# Substitutions in a minibinder against ribosomal protein uL1

The starting design was a 63-residue minibinder, modelled with a tyrosine-rich loop and two helices lying against bacterial large ribosomal subunit protein uL1. All structures and outcomes described here came from computation, and none was measured experimentally.

Target sequence: MKNKRYEESKKLLKKEAVYSLDEGIKTLKSFKRAKFDETVEMHIRLNTGSKKIPQNINGSVALPAGTGKKIRVAVLAKGDKAKEAASSGADRIGFEDIISEVQEGKITFDVLLATPDCMKDVSKIARILGPRGLMPTPKAGTVTFEIKEAVKNFKAGILRWKIDSSGNIHAGVGKISFSDEDLVKNINALADSVKSAKLPFPAGPSVIRKVTLATTMSPGIAVSV

Starting binder sequence: GYYYYYYRPYDGREYLKEVLNELIEKAREWLRRVRPRSREEKRKYRERERFLKIFERERRALD

Predicted structure:
């Protein structure tokens, strides 16, 4: 549904222009703002040719300036592994106390990491963590002996991206309150991640056809990356 | 790249089976590929060998 804010913002745009990244960000920030800190979304259209898009094409990239969300990382570890975790920068390190709190329905973290020797204990709280998407797993990198590295990675703000059935990628690359420089860093990192991926599309001059920046309530601004 | 996905366990036993299968696979691959050089790397290598045996025993106990 169109609204007054969207229509007023659209009047500020040059028709069909492709902005430089700096100009695009300045223009995006010039729009009338909502009362909350809006997410800056990046929309990438890929050159996929006329063939069907293979399913389940995913990637990930660390955003240099983070996502704008504070990530509370908790570590479930015992003995010597807990001592190793102490210097990791995790928001919380524990064992029985974390398990007990989860069993009572008290969740104080956004990501739970666990050392492999804790897996029997994690299984006891699976019914609570599972529906919230908080179960640690080896594939997600949340069950690992390398706790320091894992904490660093999750604190850095790893962004997962996926190619949809239309050949587009949609991802939040920060908040409108981020500095222009921080948004540029994140946008370039996502674009570089996509360009570096070995995607199964025909050879051509560029894998990226078009990049558009928007917030939830704004029109899209085409930018060059 | 680093991959993160939603895991949907209702059953702690099934969760544990899946995690142990994955830990065993990862440990076998790591031990086959890695050639430790330093004293610290050799210690980590032996630790992974020990845990692999533990994971395999625990996985069989769930059958």
């Amino acid at each position: 549904m169109k609204n007054k804010r969207y229509e007023e913002s659209k009047k500020l745009l040059k028709k069909e222009a492709v902005y430089s990244l700096d100009e695009g960000i300045k223009t995006l920030k010039s729009f009338k703002r909502a009362k909350f800190d809006e997410t800056v979304e990046m929309h990438i259209r890929l050159n996929t040719g006329s063939k069907k898009i293979p399913q389940n094409i995913n990637g990930s990239v660390a955003l240099p300036a983070g996502t704008g969300k504070k990530i509370r990382v908790a570590v479930l570890a015992k003995g010597d592994k807990a001592k190793e975790a102490a210097s990791s920068g995790a928001d919380r390190i524990g064992f029985e106390d974390i398990i007990s709190e989860v069993q009572e329905g008290k969740i104080t973290f956004d990501v739970l990491l666990a050392t492999p020797d804790c897996m029997k204990d994690v299984s006891k709280i699976a019914r609570i963590l599972g529906p919230r998407g908080l179960m640690p797993t080896p594939k997600a990198g949340t069950v690992t002996f390398e706790i320091k590295e894992a904490v660093k990675n999750f604190k850095a703000g790893i962004l997962r991206w996926k190619i949809d059935s239309s050949g587009n990628i949609h991802a939040g690359v920060g908040k409108i309150s981020f500095s222009d420089e921080d948004l540029v860093k994140n946008i370039n990192a996502l674009a570089d991640s996509v360009k570096s991926a070995k995607l199964p599309f025909p050879a051509g001059p560029s894998v990226i056809r078009k990049v558009t920046l928007a917030t939830t309530m704004s029109p899209g601004i085409a930018v060059s990356v | 790249g680093y991959y993160y996905y939603y895991y949907r366990p209702y059953d702690g036993r099934e969760y544990l089976k899946e995690v142990l299968n994955e830990l065993i696979e990862k440990a076998r691959e790591w031990l086959r590929r890695v050639r430790p050089r330093s004293r610290e790397e050799k210690r980590k290598y032996r630790e992974r060998e020990r845990f692999l045996k533990i994971f395999e025993r625990e996985r069989r106990a769930l059958d």

On the binder's first helix, Tyr15, Leu16, Val19 and Leu23 covered a largely nonpolar target surface that included Pro116, Met119, Met135 and Pro138. On its second helix, Phe51 and Phe55 met target Phe145, flanked by salt bridges to target Lys81, Lys120 and Glu146. Each mutant was made from, and compared with, the best design so far. Substitutions always refer to the binder.

1. The first mutant combined p.Tyr15Val and p.Phe55Tyr. Tyr15 had rested against target Val122, Ser123 and Met135 and hydrogen-bonded to the backbone of Pro136, while Phe55 had met target Pro116 and Phe145. The mutant was predicted to bind worse, and no reliable pose emerged. Valine lacks tyrosine's reach and hydroxyl, and a new hydroxyl at position 55 may have suited its nonpolar surroundings poorly, but the effects could not be separated.

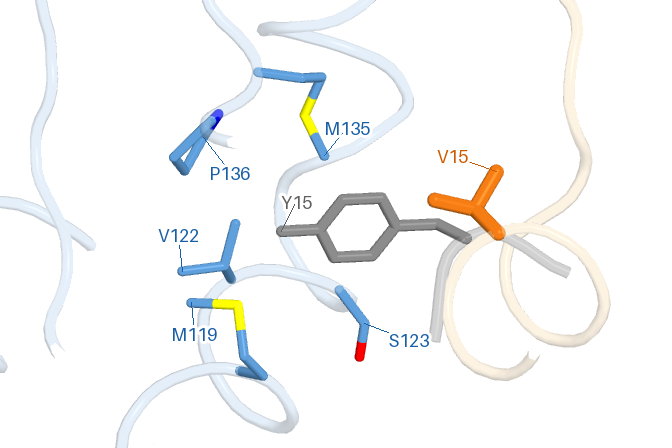
The p.Tyr15Val site in the earlier design's pose, with the old side chain gray, the new one orange, and target residues, including Val122, Met135 and Pro136, blue. Each close-up shows one of several predicted models, with close polar atoms joined by dashes; the description keeps to bonds found in a majority of the models.

2. The substitution p.Leu23Lys replaced a first-helix leucine that sat among target Pro116, Pro138 and Val143. Predicted binding was far worse. The binder could not be placed with confidence, probably because burying a charge among these nonpolar residues is costly.

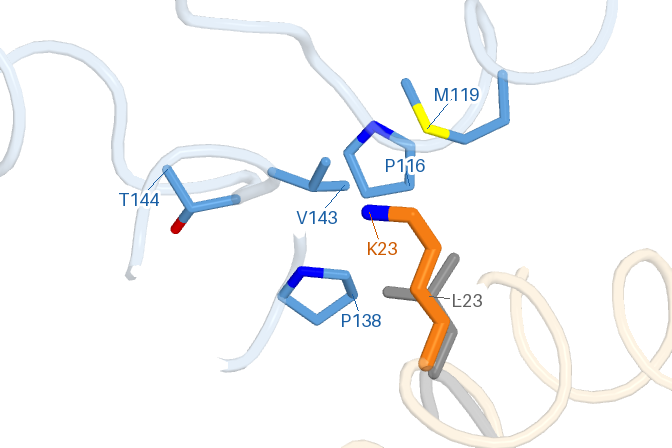
The p.Leu23Lys site in the earlier pose, with target Pro116, Pro138 and Val143.

3. Next, p.Tyr2Ala was paired with p.Tyr15Met. Tyr2, in the loop, had contacted target Gly141, Phe154 and Ile158, and Tyr15 had supplied its packing and its hydrogen bond to target Pro136. This mutant was predicted to bind worse and had no dependable pose. Losing either ring could have been responsible, although both mutants lacking Tyr15 had now fared poorly.

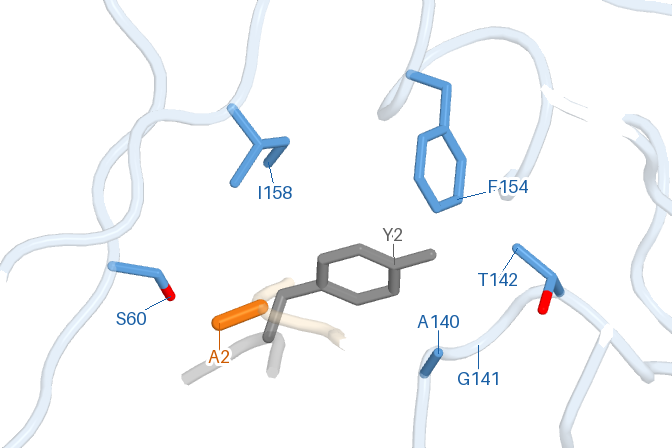
The p.Tyr2Ala site in the earlier pose, with target Gly141, Phe154 and Ile158.

4. In p.Tyr3Met, methionine replaced a loop tyrosine that lay against target Asn58. The mutant was predicted to bind about as well as before. The pose shifted and the methionine found no lasting partner, suggesting that the original contact contributed little.

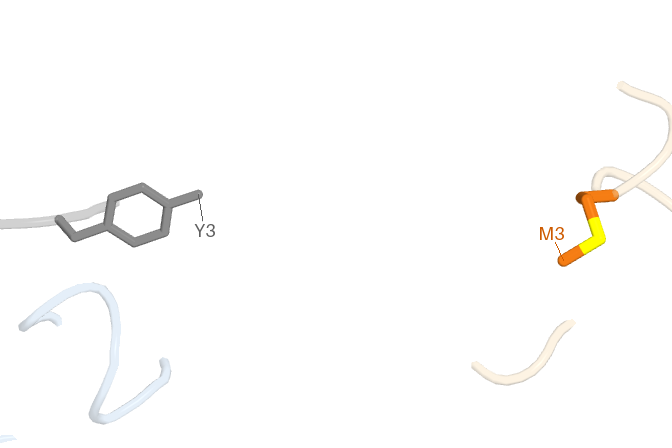
The p.Tyr3Met site, with the old binder overlaid on the new pose.

5. Two glycines changed together in p.Gly1Ser and p.Gly12Phe. Gly1 had grazed target Ser60, and Gly12, on the first helix, had just reached target Ser123 and Ala126. Binding was predicted to be worse, with the binder's position uncertain. A phenyl ring may have been too bulky so near the target helix, though it was not tested alone.

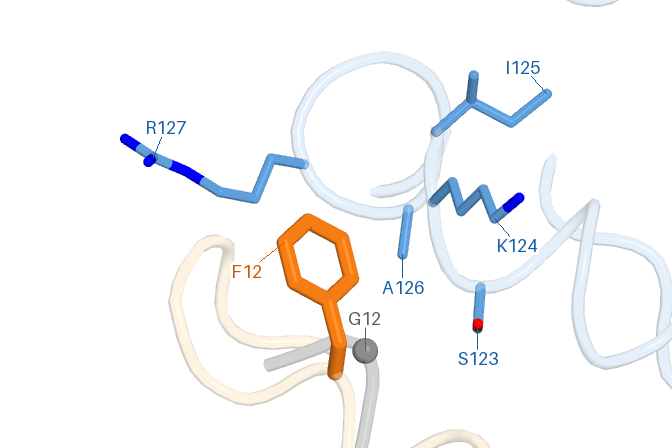
The p.Gly12Phe site in the earlier pose, with target Ser123, Ala126 and Arg127.

6. This mutant carried p.Pro9Val and p.Phe51Leu. Loop residue Pro9 had no consistent target contact, whereas Phe51 had pressed against target Asp117 and Phe145. It was predicted to bind worse, and gave no trustworthy pose. Reduced aromatic packing and a more flexible loop were both plausible causes.

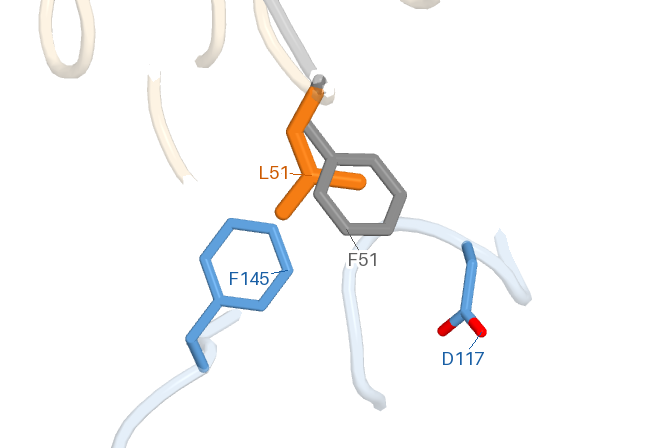
The p.Phe51Leu site in the earlier pose, with target Asp117 and Phe145.

7. With p.Glu22Gln, the charge was removed from a first-helix residue that touched target Pro138 and Lys139 and hydrogen-bonded to the latter's backbone. Predicted binding was essentially unchanged. Glutamine kept these interactions, and a shift in pose brought binder Tyr15 against target Met119. The negative charge therefore seemed dispensable.

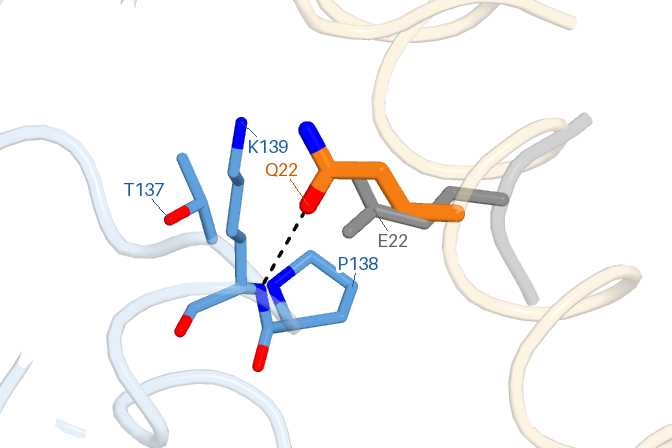
The p.Glu22Gln site, with target Thr137, Pro138 and Lys139.

8. On the second helix, p.Glu47Val replaced the glutamate that formed a salt bridge with target Lys81. The mutant was predicted to bind much as the starting design did. The binder moved, and valine made no persistent contact. The bridge may have been worth little, as is common for ion pairs exposed to water.

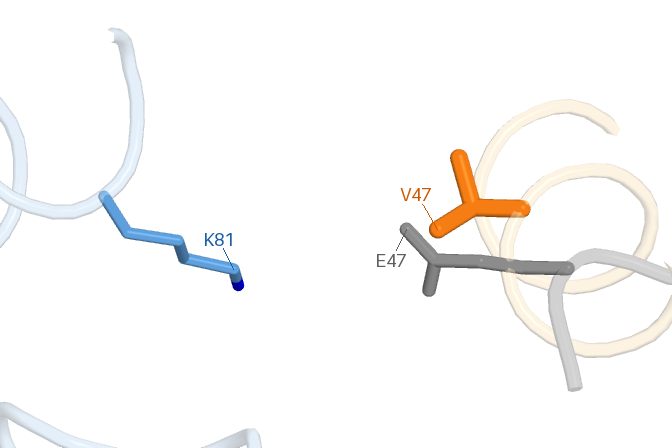
The p.Glu47Val site, with target Lys81.

9. The loop substitution p.Tyr10Lys removed a tyrosine that only brushed target Arg127. This mutant was predicted to bind better and became the best design so far. The pose changed, but the lysine had no stable partner on the target, so its contacts did not explain the gain.

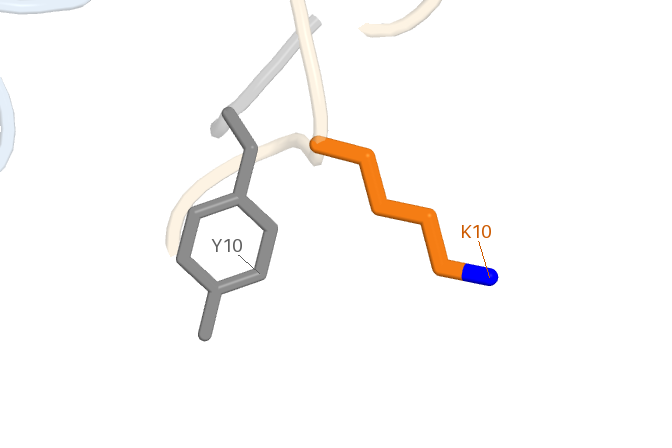
The p.Tyr10Lys site, with the old binder overlaid on the new pose.

10. On that background, p.Glu22Gln was combined with p.Lys26Glu. Both original residues had touched target Pro138, with Glu22 hydrogen-bonded to the target backbone at Lys139 and Lys26 to that at Pro138. Better binding was predicted, and both substitutions were carried forward. In an altered pose, Gln22 kept the hydrogen bond and packed against both target residues, while Glu26 only skimmed them. A negative charge at position 26 may have suited nearby target Lys139, but p.Glu22Gln had been neutral only on a different background, so the credit remained shared.

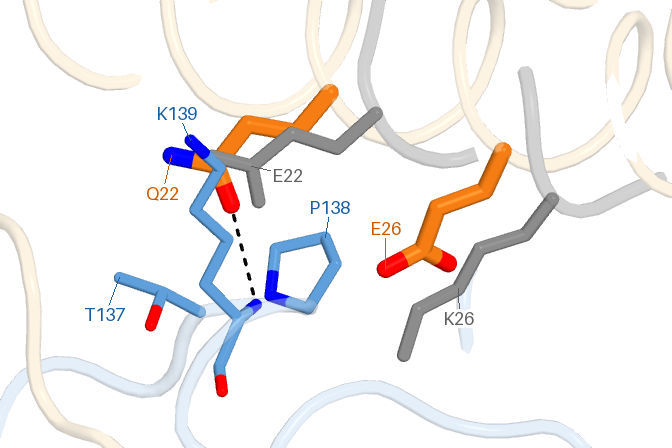
The p.Glu22Gln and p.Lys26Glu sites, with target Thr137, Pro138 and Lys139.

11. The substitution p.Lys53Pro altered a second-helix position that had no regular contact with the target. The mutant was predicted to bind better and was retained. Pro53 likewise stayed off the target, but binder Lys44 now met target Glu146. Like charges also drew close, with binder Glu40 near target Glu146 and binder Arg43 near target Lys81. Proline tends to bend helices and may have repositioned this one, although these mixed contacts offered no clear explanation.

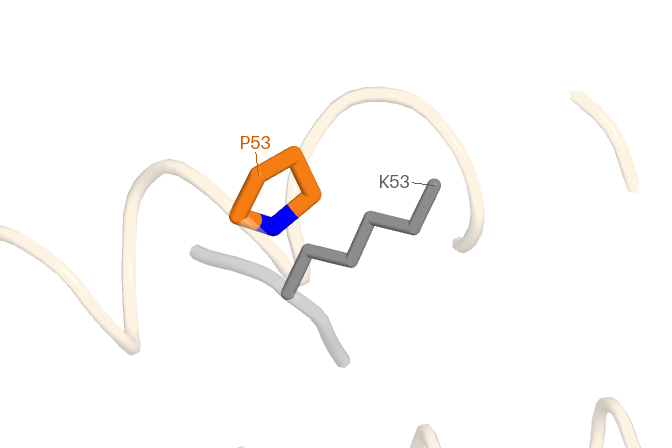
The p.Lys53Pro site on the binder.

12. In p.Tyr4His, histidine replaced a loop tyrosine in marginal contact with target Asn58, Gly59, Ala140 and Phe154. Predicted binding stayed about level, and the substitution was not kept. Histidine made no sustained contact, implying that the tyrosine's light touches had mattered little.

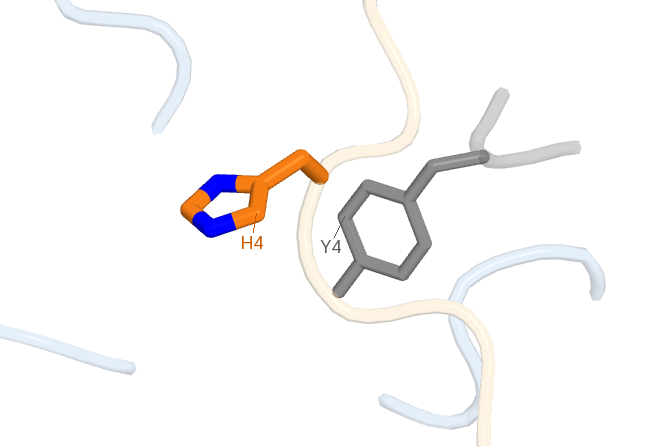
The p.Tyr4His site, with the old binder overlaid on the new pose.

13. The substitution p.Leu23Glu put an acid where leucine still lay against target Pro116, Pro138 and Val143. The mutant was predicted to bind far worse and could not be reliably positioned. Since lysine had behaved similarly, this patch appeared to need a nonpolar partner and to reject charge of either sign.

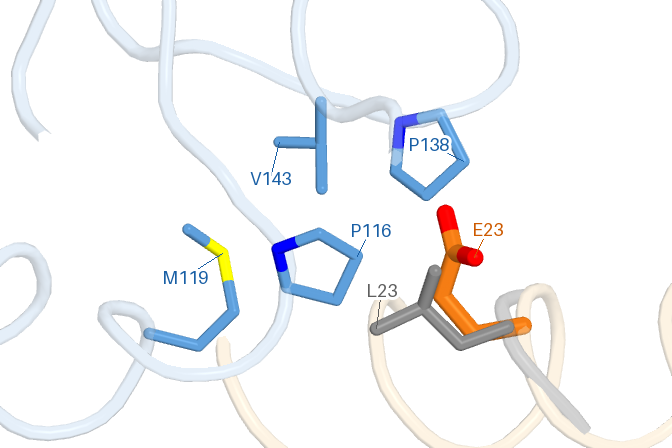
The p.Leu23Glu site in the earlier pose, with target Pro116, Pro138 and Val143.

14. Three loop substitutions came together: p.Gly1Leu, p.Arg8Trp and p.Lys10Leu. In the best design so far, Gly1 had no regular partner, Arg8 touched target Gly133 and hydrogen-bonded to the backbone of Pro131, and Lys10 now rested on that same proline. Worse binding was predicted. In the shifted pose, Trp8 met target Thr137, while Leu1 and Leu10 merely grazed target Ala140 and Arg127, respectively. Binder Tyr7 lost target Thr137, and binder Pro9 lost target Gly130 and Met135. Together the substitutions seemed to have unseated the loop.

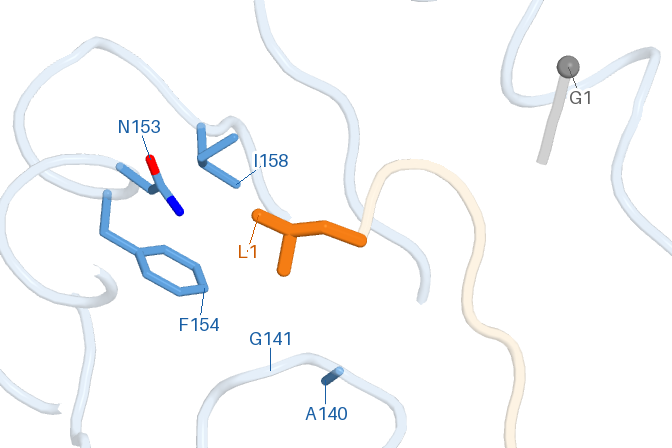
The p.Gly1Leu site, with the old binder overlaid on the new pose and target Ala140, Gly141 and Phe154 drawn.

15. Another mutant combined p.Tyr6Gly, p.Glu47Leu and p.Arg48Pro. Tyr6 had no lasting contact, while Glu47 and Arg48 both lay against target Phe145 and formed salt bridges with target Lys81 and Glu146, respectively. It was predicted to bind far worse, and no convincing pose was found. Proline at position 48 would remove a salt bridge and, unlike Pro53, disturb the helix at a contact residue. This was a plausible cause, but the other substitutions could have contributed.

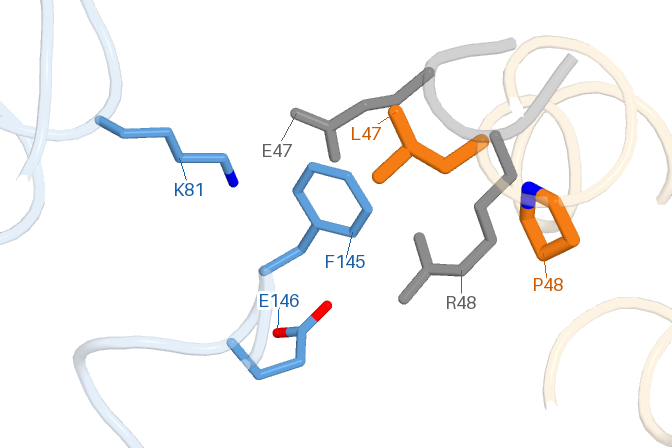
The p.Glu47Leu and p.Arg48Pro sites in the earlier pose, with target Lys81, Phe145 and Glu146.

16. The substitution p.Asp11Glu lengthened a loop residue that scarcely reached target Ala126. Binding was predicted to be far worse. The pose shifted, and Glu11 held no steady contact. Binder Arg8 lost its hydrogen bond to target Pro131 and its contact with target Gly133, and binder Pro9 parted from target Met135. Aspartate often caps the start of a helix, so the shorter side chain may have helped to set the loop's path.

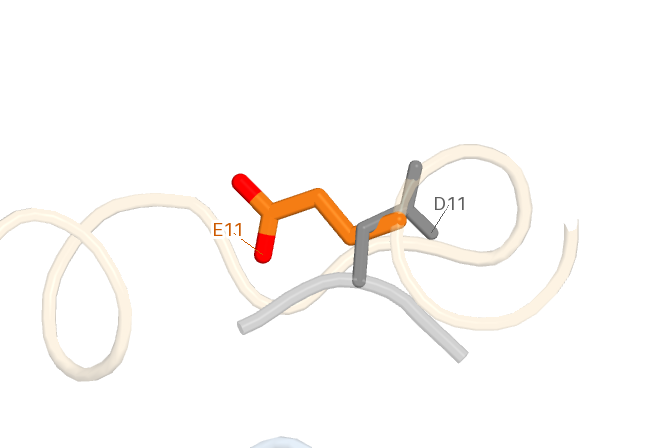
The p.Asp11Glu site on the binder.

17. The next mutant carried p.Tyr4His, p.Lys10Arg and p.Trp30Tyr. Tyr4 had made only glancing contacts, Lys10 had leaned on target Pro131, and Trp30, on the first helix, had no consistent target partner. It was predicted to bind better, and all three substitutions were kept. Arg10 preserved the contact with target Pro131, while neither His4 nor Tyr30 steadily engaged the target. Because p.Tyr4His alone had been neutral, the gain presumably involved the other substitutions or the combination, but the contacts did not reveal how.

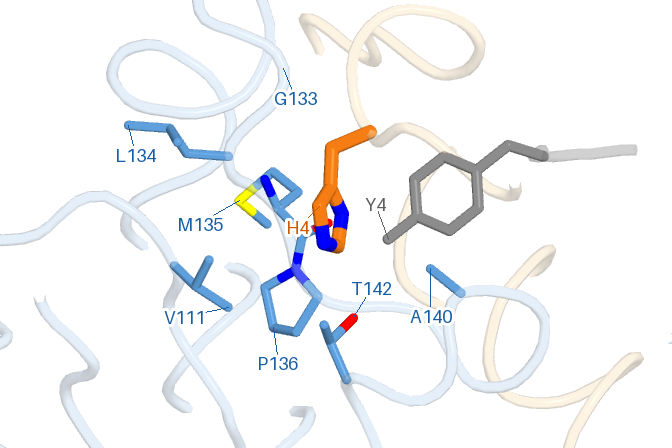
The p.Tyr4His site, with the old binder overlaid on the new pose and target Met135, Pro136 and Ala140 drawn.

18. At the amino terminus, p.Gly1Gln replaced a glycine that lightly touched target His170. Predicted binding hardly changed, and glycine was retained. The pose moved and glutamine found no stable partner, consistent with a terminus that contributed little.

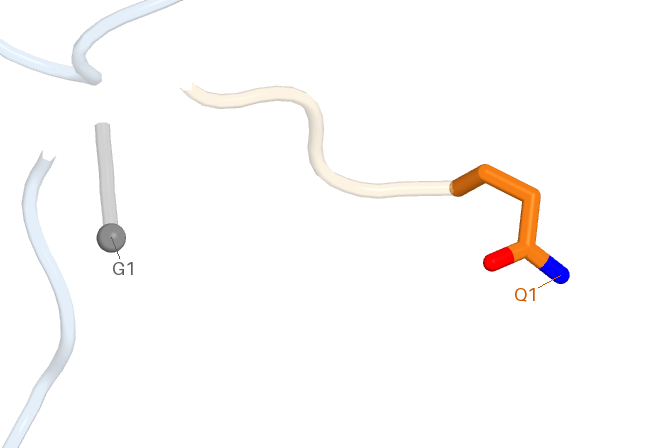
The p.Gly1Gln site, with the old binder overlaid on the new pose.

The best design overall was mutant 17, which differed from the start by p.Tyr4His, p.Tyr10Arg, p.Glu22Gln, p.Lys26Glu, p.Trp30Tyr and p.Lys53Pro. It was predicted to bind far better than the starting design, and its interface was modelled with confidence.

Final binder sequence: GYYHYYYRPRDGREYLKEVLNQLIEEAREYLRRVRPRSREEKRKYRERERFLPIFERERRALD

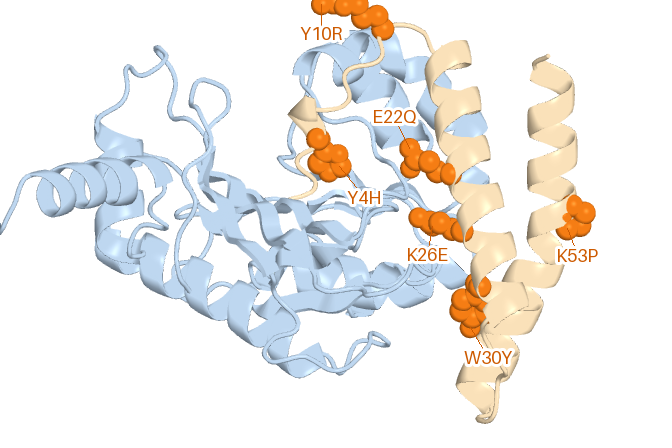
The whole final complex, with the target pale blue, the binder pale orange, and side chains that differ from the start as orange spheres.

Taken together, the predictions favored a binder that covered the target's nonpolar surface with matching side chains. The clearest case was Leu23, against target Pro116, Pro138 and Val143, while binder Leu16 and Val19, never varied, covered target Met119. The favored designs also kept Tyr15, with its hydrogen bond to the target backbone, and Phe51 and Phe55 around target Phe145, although the evidence for these aromatics came only from combined substitutions.

Around this core, the predictions favored polar residues: Gln22 with Glu26 near target Lys139, and basic Lys44 and Arg48 facing target Glu146. They also favored a loop held against target Gly130, Pro131, Gly133 and Met135 by binder Arg8, Pro9 and a basic residue at position 10, with aspartate at position 11. Binder positions 1, 3, 4 and 47 each tolerated a single substitution. The changes most clearly to avoid were a charge at position 23 and glutamate at position 11. With less certainty, the predictions also disfavored bulk at position 12, proline at position 48, and hydrophobic replacements for the loop's basic residues.